Researcher: The target is the immunity protein Imm1 from Streptomyces, or possibly one domain of it.

Target sequence: MIESWVLSDATAPMSPGAVVATLRTRIGGGQCETWLTSSSGRSLAIVSNTERAMVMLLDGAGDPGEHAVDPGAEGRSGGFVLANGQSDEYPDEDTVPLAEAFRIVAHIFAAGSPPADAAWAVDRAS

Starting minibinder sequence: RRRRERVRRARERAARDPELAERAAELRRRLRRALTLEDLDRVAREGDDSALRRKVRIIYSWLEQGKDEEADALLDYVKDEVIDAVIAEVLERQ

Predicted complex (target, then binder):
């Protein structure tokens, strides 16, 4: 069964075809932190600056989740402005270029999981 | 990485030594009572710990969304993770 997703501050599900355009519009308008909740209780968060994004996928209550990674990236980048106005800095290896972030999010919307070829880290203990 | 190995070693020592296990349990009880979300946020920023900063951000965001049960569960998880690391460090110094 296809999982549906809604922005944390909205009530109507978002189609897979609309998600990337919505993220581009939000980021272009300065809303760089976006949270979505799925019909199965999962959360998806995108925190971006102008070039890169942190993408987190969380299964539910108490889950430290999973996130997209960029193996071998050695820098750090700032300018990740949160909804509360604070600005974060992340290692580049824990973020991805915006285009990759959009690809990952679109695939999660369509298929329920990140693309098989996306570099990915599981943050929950195994 | 080194933190995980340190925590693993500490757990193995405590499994073999009842007095260490009791000291660790007492320290855990004290730390759980004392730590707040604000403490964890400060630790993450001062220690430049990006993994902890991500988890703290998730907790704050779920609270902002009114997802109190989800936030509280992750806060407990994060407290235990931080406390495990502190206990392991204390035991290694002795």
């Amino acid at each position: 069964m296809i999982e549906s997703w809604v922005l944390s501050d909205a009530t109507a599900p978002m189609s897979p075809g609309a998600v990337v355009a919505t993220l581009r519009t939000r980021i272009g308008g300065g809303q760089c932190e976006t949270w979505l909740t799925s019909s199965s209780g999962r959360s998806l968060a995108i925190v971006s600056n102008t070039e890169r994004a942190m993408v987190m996928l969380l299964d539910g209550a108490g889950d430290p989740g999973e996130h997209a990674v960029d193996p071998g990236a050695e820098g750090r980048s700032g300018g990740f402005v949160l909804a509360n106005g604070q600005s974060d800095e992340y290692p580049d290896e824990d973020t991805v270029p915006l285009a990759e972030a959009f690809r990952i999010v679109a695939h999660i919307f369509a298929a329920g999981s990140p693309p098989a070829d996306a570099a990915w880290a599981v943050d929950r203990a195994s | 990485r080194r933190r995980r190995e340190r925590v693993r070693r500490a757990r193995e020592r405590a499994a073999r030594d009842p007095e260490l296990a009791e000291r660790a349990a007492e320290l855990r009880r004290r730390l759980r009572r004392a730590l707040t979300l604000e403490d964890l946020d400060r630790v993450a920023r001062e220690g430049d710990d990006s993994a902890l900063r991500r988890k703290v951000r998730i907790i704050y965001s779920w609270l902002e969304q009114g997802k109190d049960e989800e936030a509280d569960a992750l806060l407990d998880y994060v407290k235990d993770e931080v406390i495990d690391a502190v206990i392991a460090e204390v035991l290694e110094r002795q």

All structures and binding effects discussed here are predicted by computation, not measured.

Researcher: What does I59->V/E64->Y do to the binder?

Modeller: The modelled interaction gets stronger, and this candidate becomes the parent. Both mutations sit in helix 4. The glutamate only grazes the target's N84, whereas tyrosine lies against A83 and N84 and hydrogen-bonds to the A83 backbone. Position 59 makes no lasting contact, so the ring is the likelier cause. Nearby, binder R57 trades a salt bridge with target E33 for one with D88.

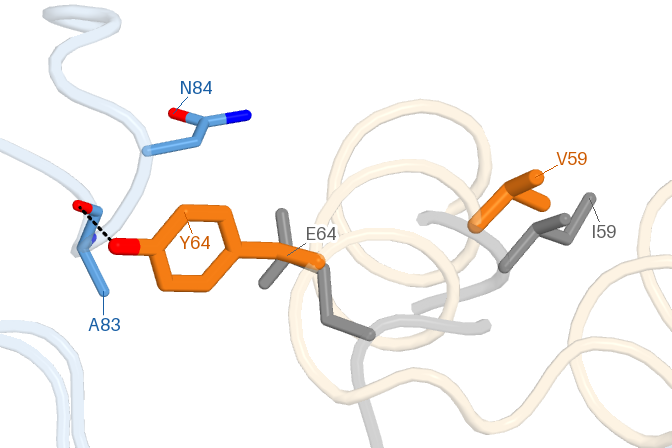
Binder mutations E64->Y and I59->V beside target A83 and N84, with old side chains gray, new ones orange and target residues blue. Only one of the repeated predictions is pictured each time, with dashes for its possible hydrogen bonds; some don't hold up in repeat predictions, and the text doesn't count them.

Researcher: What about R2->E/Y64->D/Y77->E/A85->R?

Modeller: That is predicted to be very damaging, so the parent stays. The short aspartate loses the tyrosine's hold on target A83 and N84. In helix 5, binder Y77 rests on target P64 and hydrogen-bonds to the A125 backbone, while glutamate only brushes G62 and P64. Positions 2 and 85 are off the interface, which points to the lost rings.

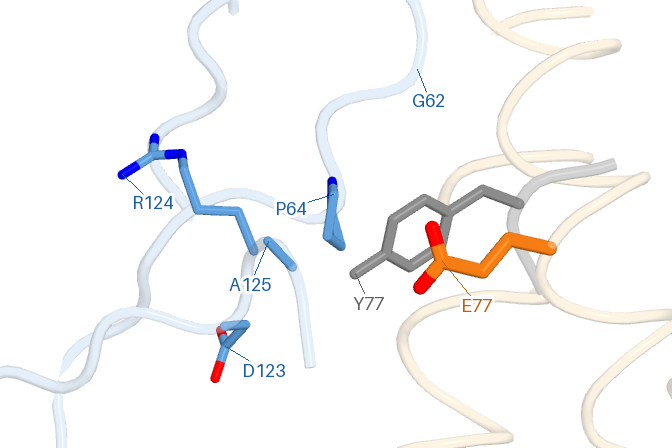
Binder Y77->E with target G62, P64, D123, R124 and A125.

Researcher: And R54->Q/Y60->H/L74->Y?

Modeller: The modelled interaction gets much weaker. Binder R54, in helix 4, lies against target M54, M56 and H67 and forms a salt bridge with D123. Glutamine, shorter and neutral, touches Y90 instead. Histidine at 60 gives up the tyrosine's contact with target Q86. The new Y74 gains a hydrogen bond to the target's P64 backbone, apparently too little to compensate.

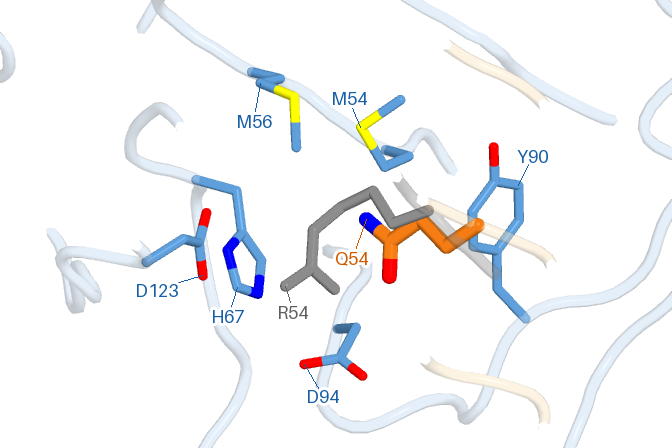
Binder R54->Q with target M54, M56, H67, Y90, D94 and D123.

Researcher: How does Y64->E/Y77->W fare?

Modeller: It is predicted to destabilize the complex severely. Returning to glutamate removes the contacts with target A83 and N84. Tryptophan still covers target P64 and reaches R124, but lacks the tyrosine's hydrogen bond to A125. Either loss could matter.

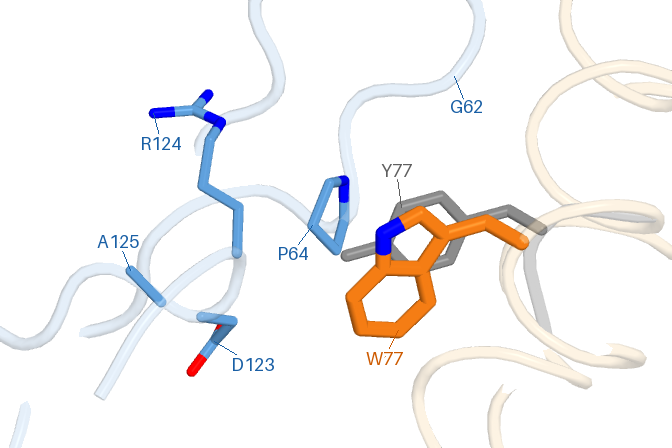
Binder Y77->W with target G62, P64, D123, R124 and A125.

Researcher: What happens with A51->G/Q65->M/D68->E/A73->L?

Modeller: The set is predicted to be advantageous, and all four mutations pass into the new parent. Methionine at the end of helix 4 touches target W35, as glutamine does, and leucine in helix 5 keeps alanine's contact with target A61. Greasier side chains may cover these nonpolar partners better, though none is changed alone. Positions 51 and 68 make no stable contact. Binder R54 also leaves target H67 and hydrogen-bonds to the P64 backbone.

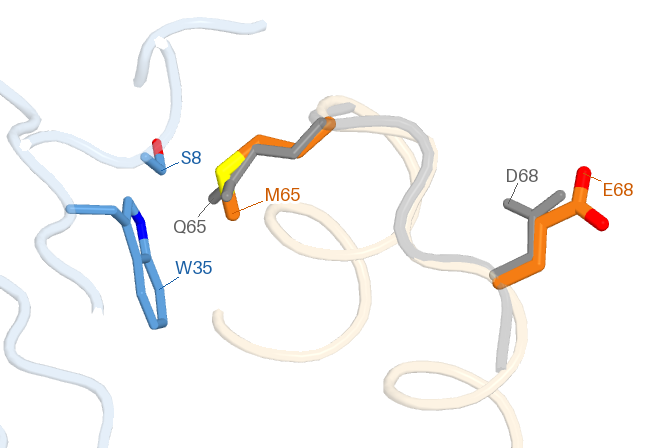
Binder Q65->M and D68->E with target S8 and W35.

Researcher: What is the effect of S61->R/E70->S/L73->M?

Modeller: A much weaker modelled interaction, so none is kept. Binder S61, in helix 4, sits against target W35 and hydrogen-bonds to E33. Arginine still touches W35 but loses that bond and forms no salt bridge in its place. Binder M65 also comes off W35, which suggests crowding. Positions 70 and 73 both stay on target A61.

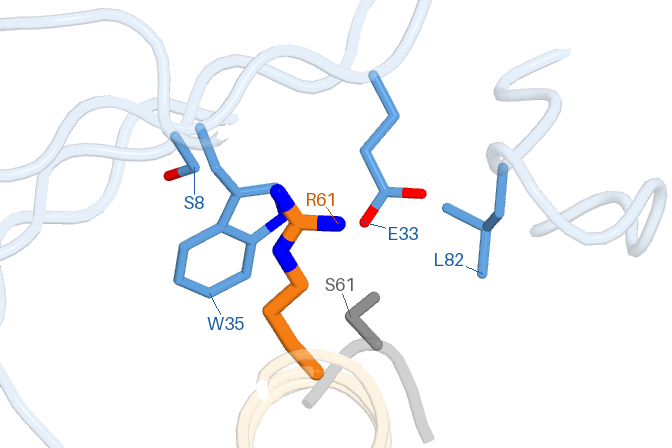
Binder S61->R with target S8, E33, W35 and L82.

Researcher: Suppose the combination is S61->R/E70->F/Y77->F?

Modeller: It is predicted to be severely damaging. No reliable binding arrangement emerges, so I can only reason from the parent. Arginine again replaces the small serine by target W35, phenylalanine at 70 puts a ring beside target A61, and phenylalanine at 77 lacks the hydroxyl for bonding to target A125.

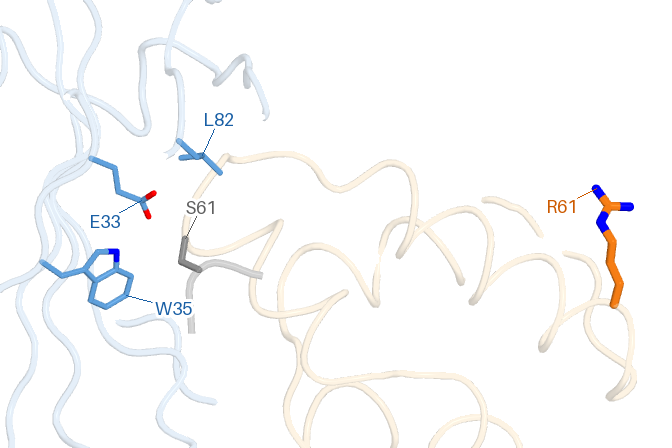
Binder S61->R, overlaid on the parent's pose, with target E33, W35 and L82.

Researcher: What comes of A34->Q/R45->D?

Modeller: The pair is predicted to be tolerated, with essentially no change, and the parent stands. Neither position, in helices 2 and 3, holds on to the target. Binder R45 pairs with target D88 in the starting design but not in this parent, which may explain why its charge can be reversed.

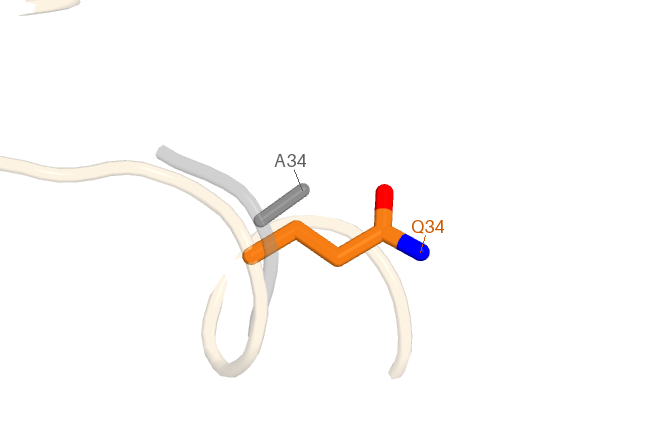
Binder A34->Q, with no target residue close enough to draw.

Researcher: And S61->W/Y64->K/E70->R?

Modeller: The modelled interaction weakens sharply. The binder shifts, and tryptophan lands on target M54, M56, Y90 and D94, while binder R54 loses M54 and M56. Lysine leaves target A83 and N84 for a salt bridge with D88, and R70 hydrogen-bonds to target S43 and the G60 backbone. These new contacts seem a poor exchange for the original fit, which the bulk at 61 may disrupt.

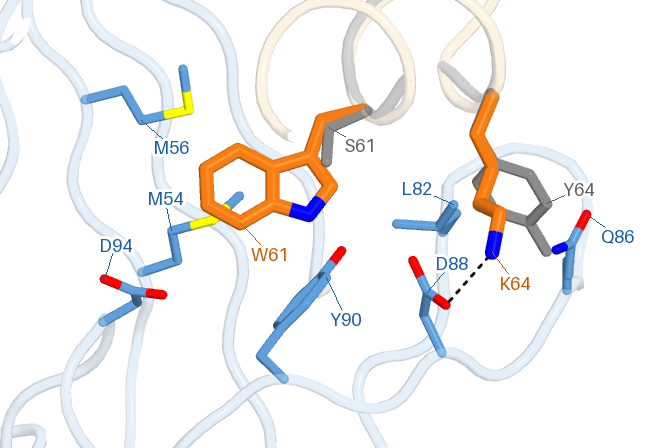
Binder S61->W and Y64->K, with the parent overlaid on the new pose, near target M54, M56, L82, Q86, D88, Y90 and D94.

Researcher: Where does E26->R/V43->L/G47->Q lead?

Modeller: It is predicted to stabilize the complex, and becomes the parent. These positions in helices 2 and 3 have no persistent target contact before or after, so direct contacts do not explain the gain. Replacing glycine and valine with better helix formers might steady the fold. Elsewhere, binder R53 settles against target D88 and Y90, and binder R57 against Q86.

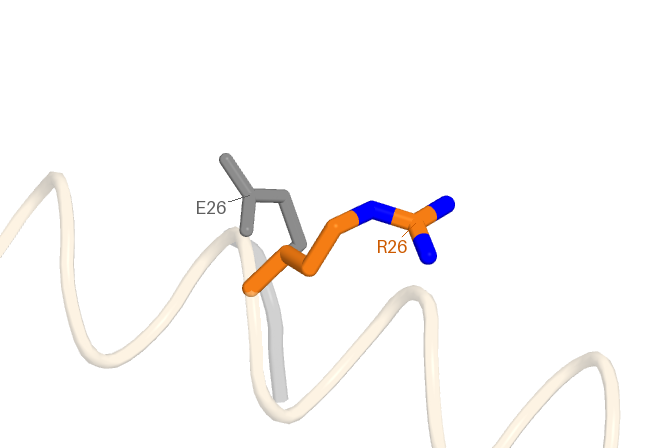
Binder E26->R, with no target residue close enough to draw.

Researcher: How about M65->L/E70->Y/L74->V?

Modeller: The predicted damage is large, and the binder cannot be placed with any certainty. In the parent, M65 meets target W35, E70 meets A61, and L74 covers G62 and P64. Leucine and valine may lack the reach of the residues they replace, or tyrosine may fit poorly, but these are guesses.

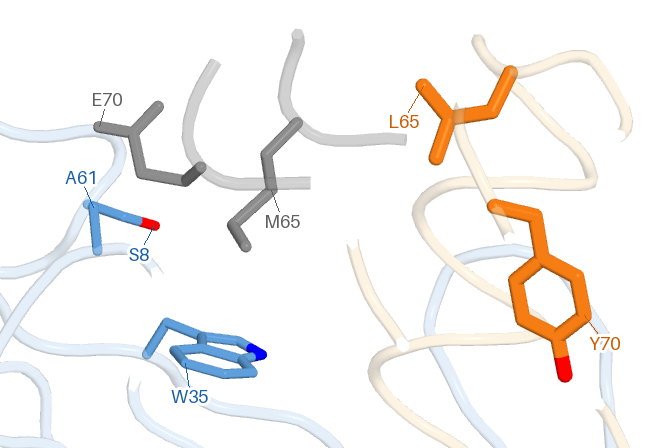
Binder M65->L and E70->Y, overlaid on the parent's pose, with target S8, W35 and A61.

Researcher: What does R2->E/E70->A give?

Modeller: The modelled interaction gets weaker, so it is dropped. Alanine still touches target A61, and position 2 is away from the interface. Binder R53 comes off target D88, while binder Y64 regains its hydrogen bond to A83. The contacts offer no clear explanation.

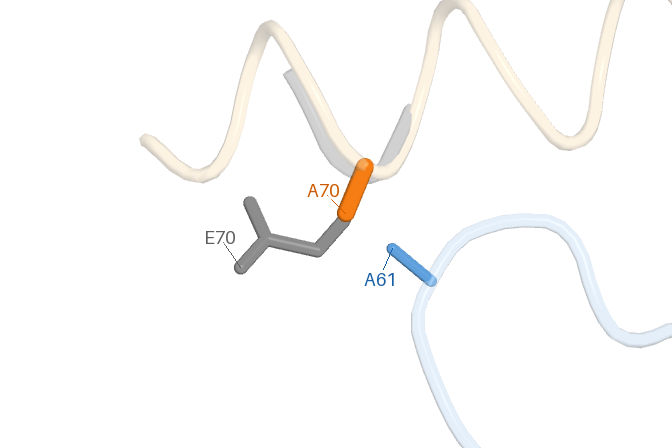
Binder E70->A with target A61.

Researcher: And E22->A/R45->D?

Modeller: Both are predicted to be tolerated together, leaving things about level, and the parent is unchanged. Neither position 22, in helix 2, nor position 45 engages the target, so their charges seem to matter little here.

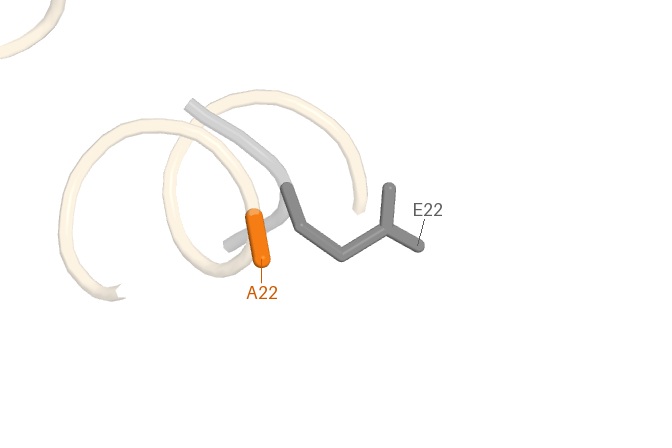
Binder E22->A, with no target residue close enough to draw.

Researcher: What follows from S50->I/R53->F/I58->D/W62->Y?

Modeller: This is predicted to destabilize the complex greatly, with no trustworthy placement. In the parent, I58 nestles against target W35, M56 and L58, and W62 against W35, S43 and L58. Burying aspartate on that hydrophobic patch would probably be costly. The side chains at 50 and 53 also lose their ability to hydrogen-bond, so the blame cannot be narrowed to one mutation.

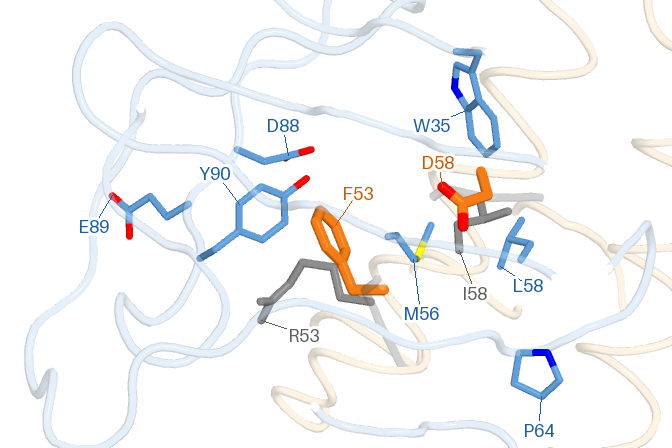
Binder R53->F and I58->D with target W35, M56, L58, P64, D88, E89 and Y90.

Researcher: What about R53->M/E70->F?

Modeller: The modelled interaction is far weaker, again without a dependable pose. The parent's R53, in helix 4, lies on target D88 and Y90 and hydrogen-bonds to the E89 backbone. Methionine would remove its charge clash with target R76, but also its polar tip. The ring at 70 could equally be responsible.

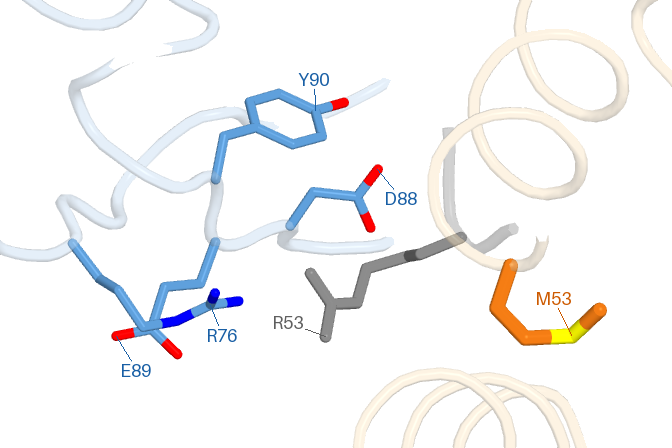
Binder R53->M with target R76, D88, E89 and Y90.

Researcher: And S50->D/R53->H/M65->L/Y77->L?

Modeller: That is predicted to be strongly damaging and is not adopted. Aspartate forms a salt bridge with target R76, but binder D48 loses its own, and the serine's hydrogen bond to target D94 becomes a repulsion. Histidine keeps target Y90 and bonds to D88 instead of E89. L65 stays on target W35, while L77 loses target P64 and A125 and just skims G62. The changes at 50 and 77 look the most costly.

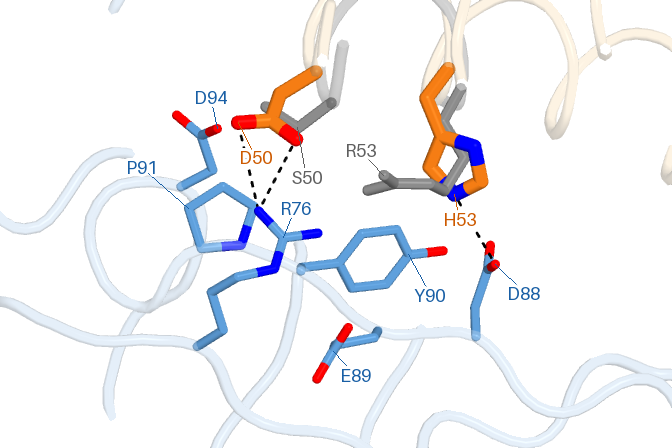
Binder R53->H and S50->D with target R76, D88, E89, Y90, P91 and D94.

Researcher: Which design comes out best overall?

Modeller: The one combining I59->V/E64->Y, A51->G/Q65->M/D68->E/A73->L and E26->R/V43->L/G47->Q. Its predicted interaction is far stronger than the starting design's, and its interface is modelled with confidence.

Its sequence is: RRRRERVRRARERAARDPELAERAARLRRRLRRALTLEDLDRLAREQDDSGLRRKVRIVYSWLYMGKEEEADLLLDYVKDEVIDAVIAEVLERQ

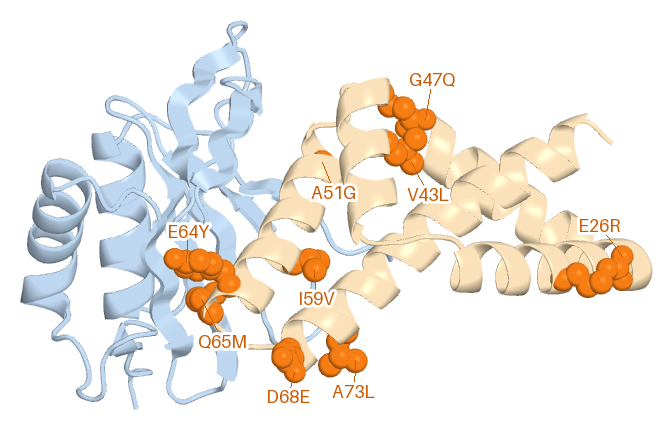
The whole final complex, with the target pale blue, the binder pale orange and side chains that differ from the start as orange spheres.

Researcher: What does this target want from a binder?

Modeller: The predictions favor a helix 4 that lays hydrophobic I58, W62 and M65 on the target's patch around W35, with a small serine at 61 bonding to target E33. Tyrosines at 60 and 64 meet target Q86 and A83 with N84, respectively. Long, positive arginines at 53, 54 and 57 suit the surface around target D88 and D123, while binder D48 pairs with target R76 and binder S50 bonds to D94. In helix 5, they favor E70, L73 and L74 along the target's loop from A61 to P64, and a tyrosine at 77 that both covers P64 and bonds to A125.

They argue against bulk at 61, acids at 50 or 58, and replacing R53, R54, Y64, E70 or Y77, although every such change comes with others and no single effect is isolated. Positions 22, 34 and 45 appear more forgiving.